User: The target is a zinc-ribbon domain-containing protein from Myxococcota.

Target sequence: MAKRKRASDLVPHPRYGAESVASGEGLSEATVRASYWGYHDAVLYPESAIVADWRRQNFSTFPRGTYVDLRERCRDCGREFLFFAREQKHWYEELGFYVDARCVRCPACRKTEGTLRRRFTRYAEAVAKRELDDAELLTALGDALFVWEAGLLRDAGKLRRWKNLAVRRLPAAKVTAQLVATVASLPSA

Starting minibinder: SKRLEKLNEELVEKVSERVDDIENEEARRKVKSFLNFLKQNGPDTTKKGVELYFKFLDFLEDELGSNFDPDFDKELRKELNKVL

In silico complex, binder last:
Amino acid sequence: MAKRKRASDLVPHPRYGAESVASGEGLSEATVRASYWGYHDAVLYPESAIVADWRRQNFSTFPRGTYVDLRERCRDCGREFLFFAREQKHWYEELGFYVDARCVRCPACRKTEGTLRRRFTRYAEAVAKRELDDAELLTALGDALFVWEAGLLRDAGKLRRWKNLAVRRLPAAKVTAQLVATVASLPSA
Amino acid sequence: SKRLEKLNEELVEKVSERVDDIENEEARRKVKSFLNFLKQNGPDTTKKGVELYFKFLDFLEDELGSNFDPDFDKELRKELNKVL
Repeated sequence: MAKRKRASDLVPHPRYGAESVASGEGLSEATVRASYWGYHDAVLYPESAIVADWRRQNFSTFPRGTYVDLRERCRDCGREFLFFAREQKHWYEELGFYVDARCVRCPACRKTEGTLRRRFTRYAEAVAKRELDDAELLTALGDALFVWEAGLLRDAGKLRRWKNLAVRRLPAAKVTAQLVATVASLPSA
Repeated sequence: SKRLEKLNEELVEKVSERVDDIENEEARRKVKSFLNFLKQNGPDTTKKGVELYFKFLDFLEDELGSNFDPDFDKELRKELNKVL
């Protein structure tokens, strides 16, 4: 059996922390491992196991009979984390995710990915508008800089146009100073 | 029903005798795990429970390349259809 990593080495979940907690349901490790084919070789915490309502699951042929805290490695950062039994219950019984879907990102990287998607979407919406009021412009400037730094805005000319607009309309804004500095650091053609 | 409970037990026994004939290791593991699922939960007479049996029987036939026991399969499907 693989040695379990100490909780201090795991990326914490914002709600559940980094430690597996016993469920009190008294399921044996053998029972838990037999309840779903994907658990055969999993690093799991059998004391955390809860009985699943398989009738609510989205599966092709093989449901999960239990949910159990699983130790996983983040695809993005390489750090380890727990995919909690309570998260699994929510994913597979409430959100309808396919039961063979794995949690491949730690909580921190899930937050980062979600933030990037939301800001890029909001940025794209701002670009589509004919005119922006000052509050909308302030938001769009922050989003533009954020998606530039993330590599999703690659048109330096567009960044310069945002900077010029920022200097004209919001000269005192912190983001305006940041845009000026960022544009100044761009290489010459 | 009492008949379906007996058929479920017989299904587990018969498939256990054939599981090692499944060439694909992952499929073999899935079948072994599901046999334990059936022992733990017993038969389920809801529509979704009946559909689960049909899906399993189809999966098993695909992985074995043939029906594991045609007469039993026919009897089991007959009893499952009565529940629908």

Reply: All structures and binding outcomes here are computed predictions, not laboratory measurements.

User: In the binder's helix 2, F34 rests against target F62. What does F34->W do?

Reply: Predicted binding is weaker, so the starting design remains the baseline. Tryptophan keeps target F62 and reaches P63, but elsewhere binder S33 loses its hydrogen bond to the backbone of target W37, and binder F37 leaves target G65. The bigger ring may nudge the helix out of place.

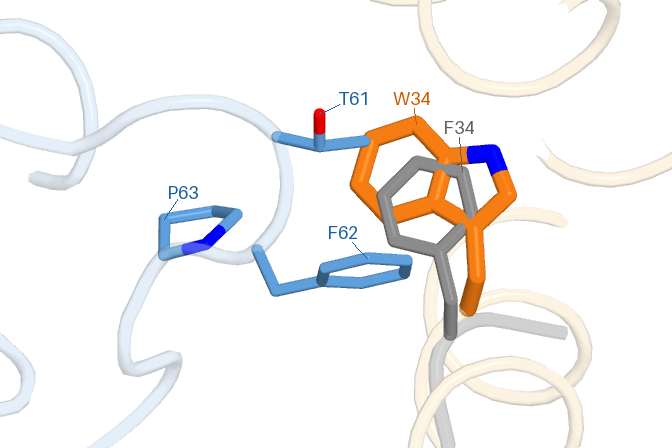
F34->W beside target T61, F62 and P63, with the old side chain gray, the new one orange and target residues blue. These views use one predicted model apiece and draw its polar contacts as dashes; only those that persist from model to model count as bonds in the text.

User: Binder N8, in helix 1, has no steady contact with the target. How does N8->H fare?

Reply: It strengthens predicted binding and joins the baseline. Histidine makes no steady contact either. Elsewhere, binder F59 gains target T61, while binder K48 loses a hydrogen bond to the backbone of target R55. These shifts do not clearly explain the gain.

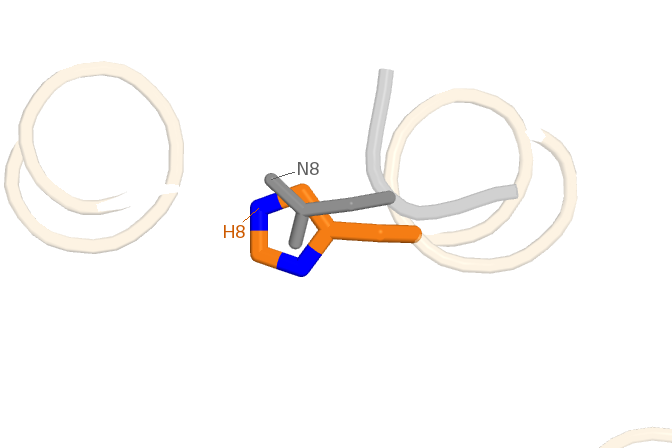
N8->H, with no target residue close enough to draw.

User: Binder L52, in helix 3, nestles against target W54, F59 and P63. What about L52->A?

Reply: Predicted binding is much weaker. Alanine reaches only target F59. In this design, shrinking leucine to a methyl group probably leaves a hydrophobic patch poorly filled.

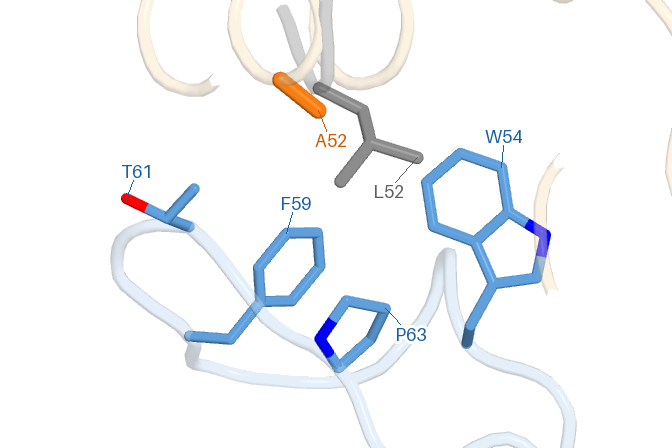
L52->A near target W54, F59, T61 and P63.

User: And E9->D, at a helix 1 position of the binder with no lasting target contact?

Reply: Predicted binding is essentially unchanged, and the baseline keeps E9. Aspartate also stays clear of the target, and it preserves the negative charge.

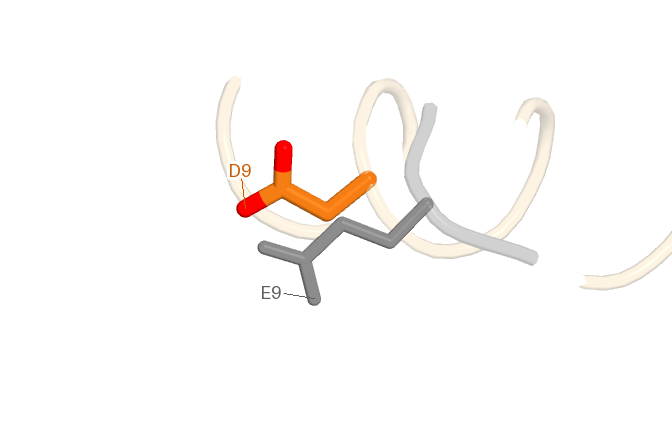
E9->D, with no target residue within drawing range.

User: Back at binder F34, whose ring meets target F62, what happens with F34->E?

Reply: The design has far weaker predicted binding. Glutamate still touches target F62, but a charged carboxylate is a poor partner for an aromatic ring. Taken with the tryptophan result, this suggests the site prefers a nonpolar group of about phenylalanine's size.

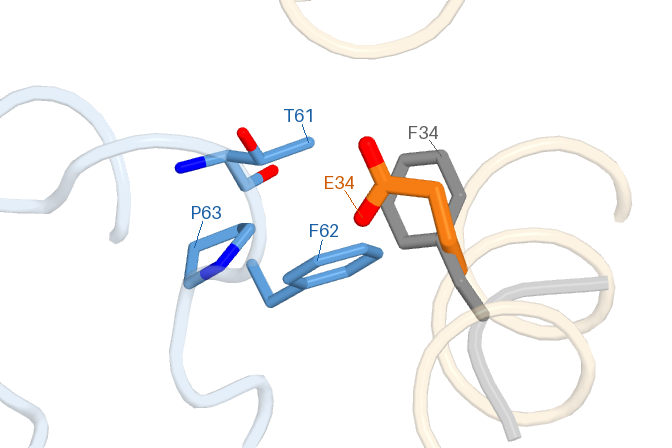
F34->E alongside target T61, F62 and P63.

User: Binder N36, in helix 2, touches target A34. Does N36->V matter?

Reply: Predicted binding stays about level, and N36 is retained. Valine makes the same contact, so the asparagine's amide seems dispensable here.

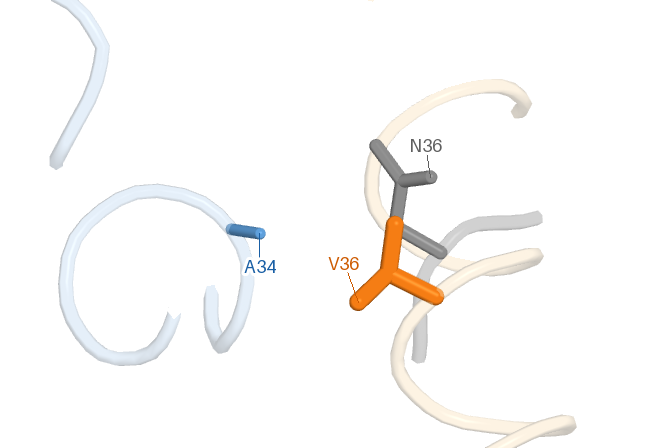
N36->V next to target A34.

User: Consider N36->F, T46->R and F56->L together. Binder N36 touches target A34, T46 in the loop grazes target R55, and F56 in helix 3 lies against target F62.

Reply: Together they weaken predicted binding greatly. Binder F36 meets target T31 and S35 instead of A34, R46 brings its positive charge close to target R55, and L56 loses target F62, only brushing T61. Charge repulsion and lost aromatic packing are plausible causes, but this design cannot separate the replacements.

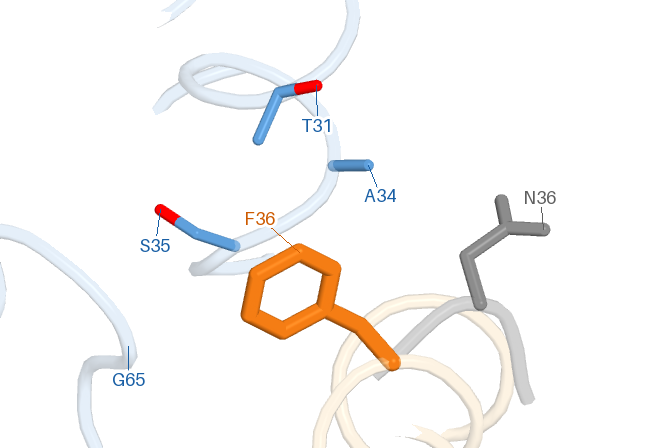
N36->F among target T31, A34, S35 and G65.

User: What about R29->K, K30->E and D44->N? In helix 2, binder R29 forms a salt bridge with target D41, and K30 leans on target W37 and F62. Binder D44, in the loop, touches target W54 and pairs with R55.

Reply: Predicted binding is much weaker, and the binder cannot be placed reliably, so the new contacts are unknown. Neutralizing D44 removes a charge pairing, and reversing K30 puts an acid beside aromatic rings. Either could hurt, as could losing arginine's broad hydrogen-bonding group.

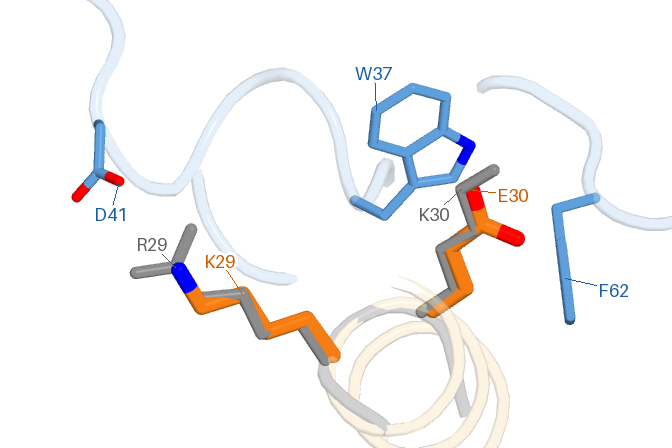
K30->E and R29->K laid onto the baseline's pose, near target W37, D41 and F62.

User: How do T46->S, L52->A and Y53->K do together? Binder T46 skims target R55, L52 contacts target W54, F59 and P63, and Y53 in helix 3 has no steady target contact.

Reply: Predicted binding is much stronger, and all three enter the baseline. Binder S46 lightly brushes target W54 and R55, A52 touches only target F59, and K53 has no steady partner. Along helix 2, binder E26 gains target W37 and R29 hydrogen-bonds to target H40. Binder S33 gains target Y36 but loses its hydrogen bonds to the target backbone.

Since L52->A alone weakens predicted binding sharply, its effect evidently depends on one or both of the other replacements. The helices may settle differently, but the contacts do not explain the reversal, and no single replacement can take the credit.

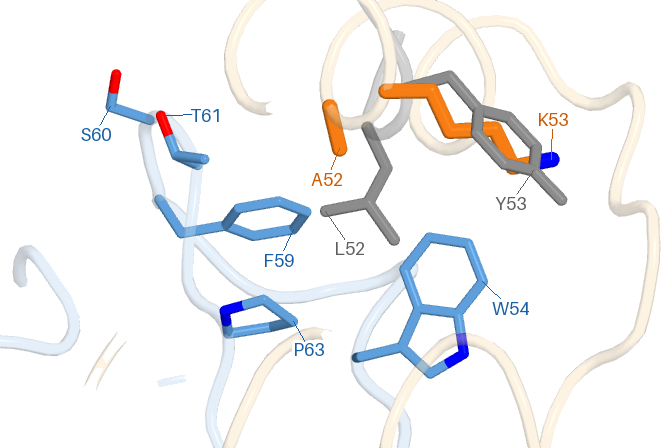
L52->A and Y53->K, with target W54, F59, S60, T61 and P63.

User: Binder F37, in helix 2, sits against target W54 and P63. What follows from F37->L?

Reply: A large drop in predicted binding strength. Leucine touches the same residues, but binder K48 loses a hydrogen bond to the backbone of target R55, and other contacts with target S60 and T61 slip. A flat ring probably fits against tryptophan and proline better than a branched chain.

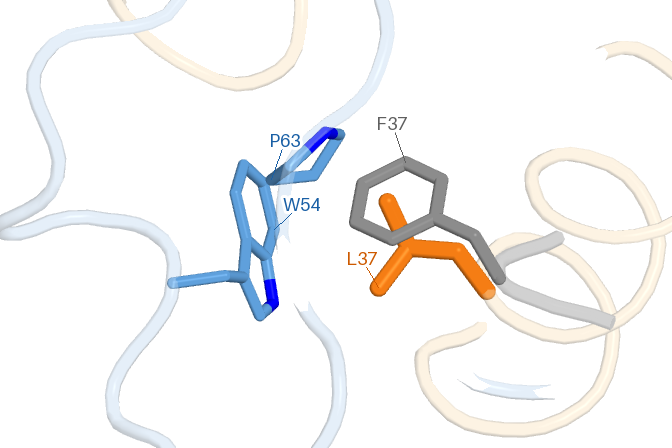
F37->L facing target W54 and P63.

User: Binder K48, in helix 3, hydrogen-bonds to the backbone of target R55 and Q57 and lies along R55 and F59. And with K48->E?

Reply: Binding is predicted to be weaker. Glutamate touches target W54 and R55, but the hydrogen bonds and the contact with target F59 disappear. Lysine can donate hydrogen bonds to backbone carbonyls and glutamate cannot, which likely outweighs any attraction to target R55.

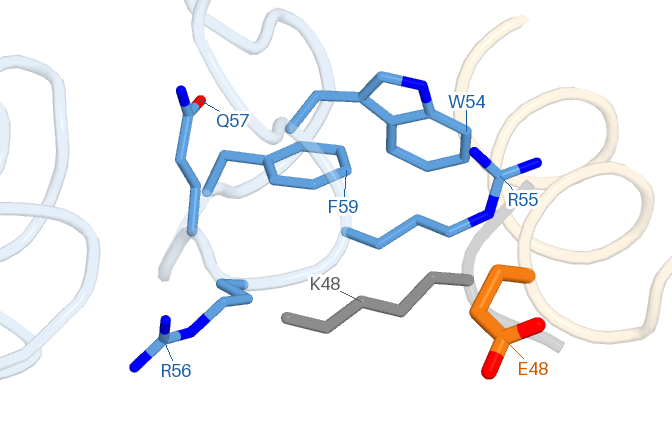
K48->E near target W54, R55, R56, Q57 and F59.

User: What does K30->M do, given that binder K30 touches target W37 and F62?

Reply: It makes predicted binding far weaker. Methionine keeps both partners, and some contacts even appear elsewhere, so the contacts do not account for the loss. One possibility is that lysine's positive charge interacts favorably with the aromatic rings.

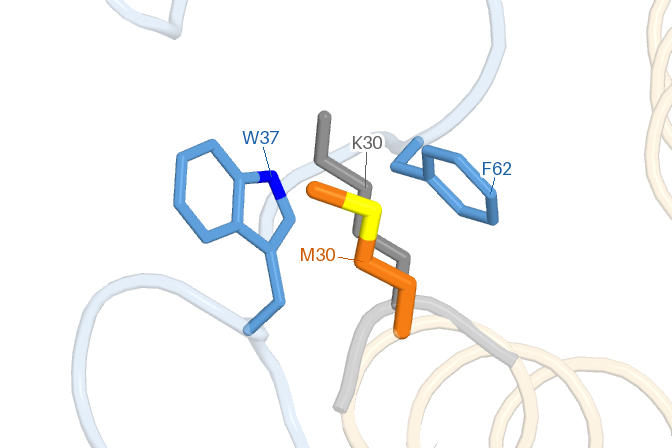
K30->M by target W37 and F62.

User: Binder F56 rests on target F62. How does F56->L fare alone?

Reply: Predicted binding weakens substantially. Leucine only skims target T61 and F62, and binder A52 loses target F59. The ring's reach and broad face appear necessary, so this replacement may also contribute to the loss seen alongside N36->F and T46->R.

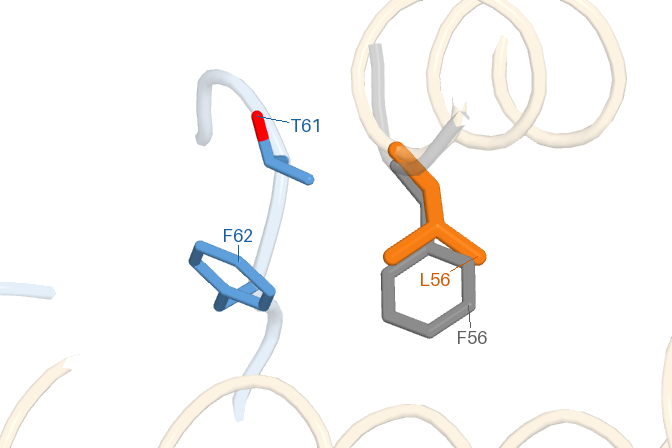
F56->L near target T61 and F62.

User: Take F37->V, K55->V and F59->L in the binder. F37 meets target W54 and P63, while in helix 3, K55 touches target S60 and T61, and F59 touches target F62.

Reply: The result is much weaker predicted binding, with no trustworthy arrangement of the complex from which to read contacts. Each replacement shrinks an interface side chain, and valine is less suited to helices. F37->V is a suspect, given the leucine result there, but the blame cannot be assigned.

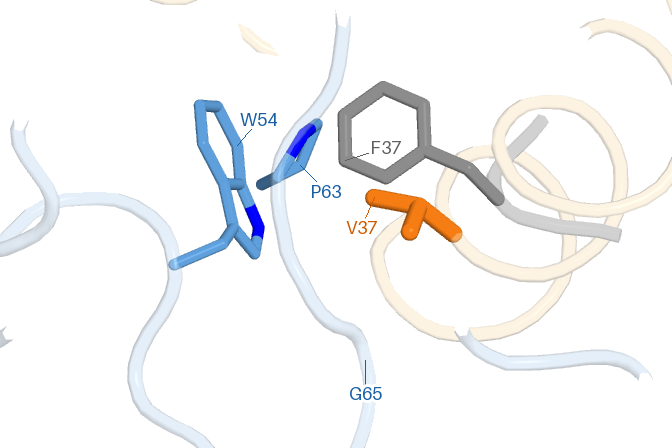
F37->V with target W54, P63 and G65.

User: Binder Q40, in helix 2, makes no steady target contact. What about Q40->E?

Reply: Predicted binding hardly changes, so Q40 stays. Glutamate finds no steady partner either, which probably explains why the added charge matters little.

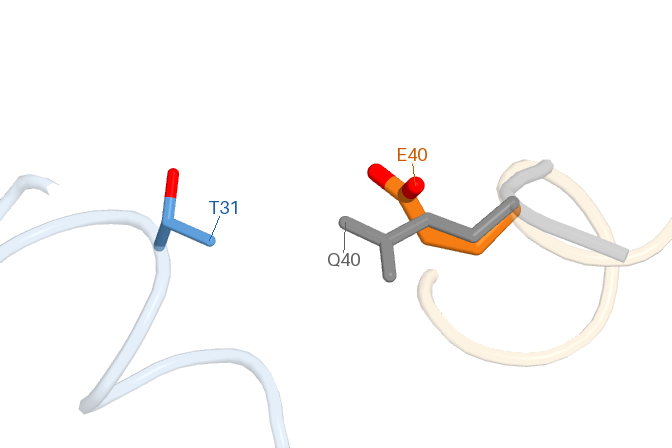
Q40->E, with target T31 nearby.

User: Which design is best overall, and what does this target want?

Reply: The best carries N8->H, T46->S, L52->A and Y53->K. Its predicted binding is much stronger than the starting design's, and its interface is modelled with confidence.

Final sequence: SKRLEKLHEELVEKVSERVDDIENEEARRKVKSFLNFLKQNGPDTSKKGVEAKFKFLDFLEDELGSNFDPDFDKELRKELNKVL

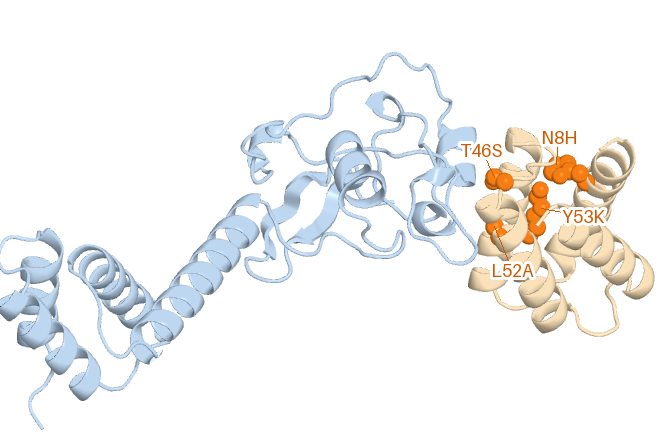
The final complex, with the target pale blue, the binder pale orange and side chains that differ from the start as orange spheres.

The predictions favor an aromatic core on binder helices 2 and 3: phenylalanines at 34 and 56 against target F62, and at 37 against target W54 and P63. Binder F59 also meets target F62, though it is never replaced alone. Around that core, they favor lysine at 30 beside target W37 and F62, and lysine at 48 for hydrogen bonds to the target backbone. The best design also keeps salt bridges from binder R29 to target D41 and from binder D44 to target R55, whose separate value is untested.

Binder positions 9, 36 and 40 tolerate the modest replacements tried, while alanine at 52 is favored only in company with S46 and K53. The predictions argue against leucine at 37 or 56, tryptophan or glutamate at 34, methionine at 30 and glutamate at 48, even where the new side chain still touches the same target residues.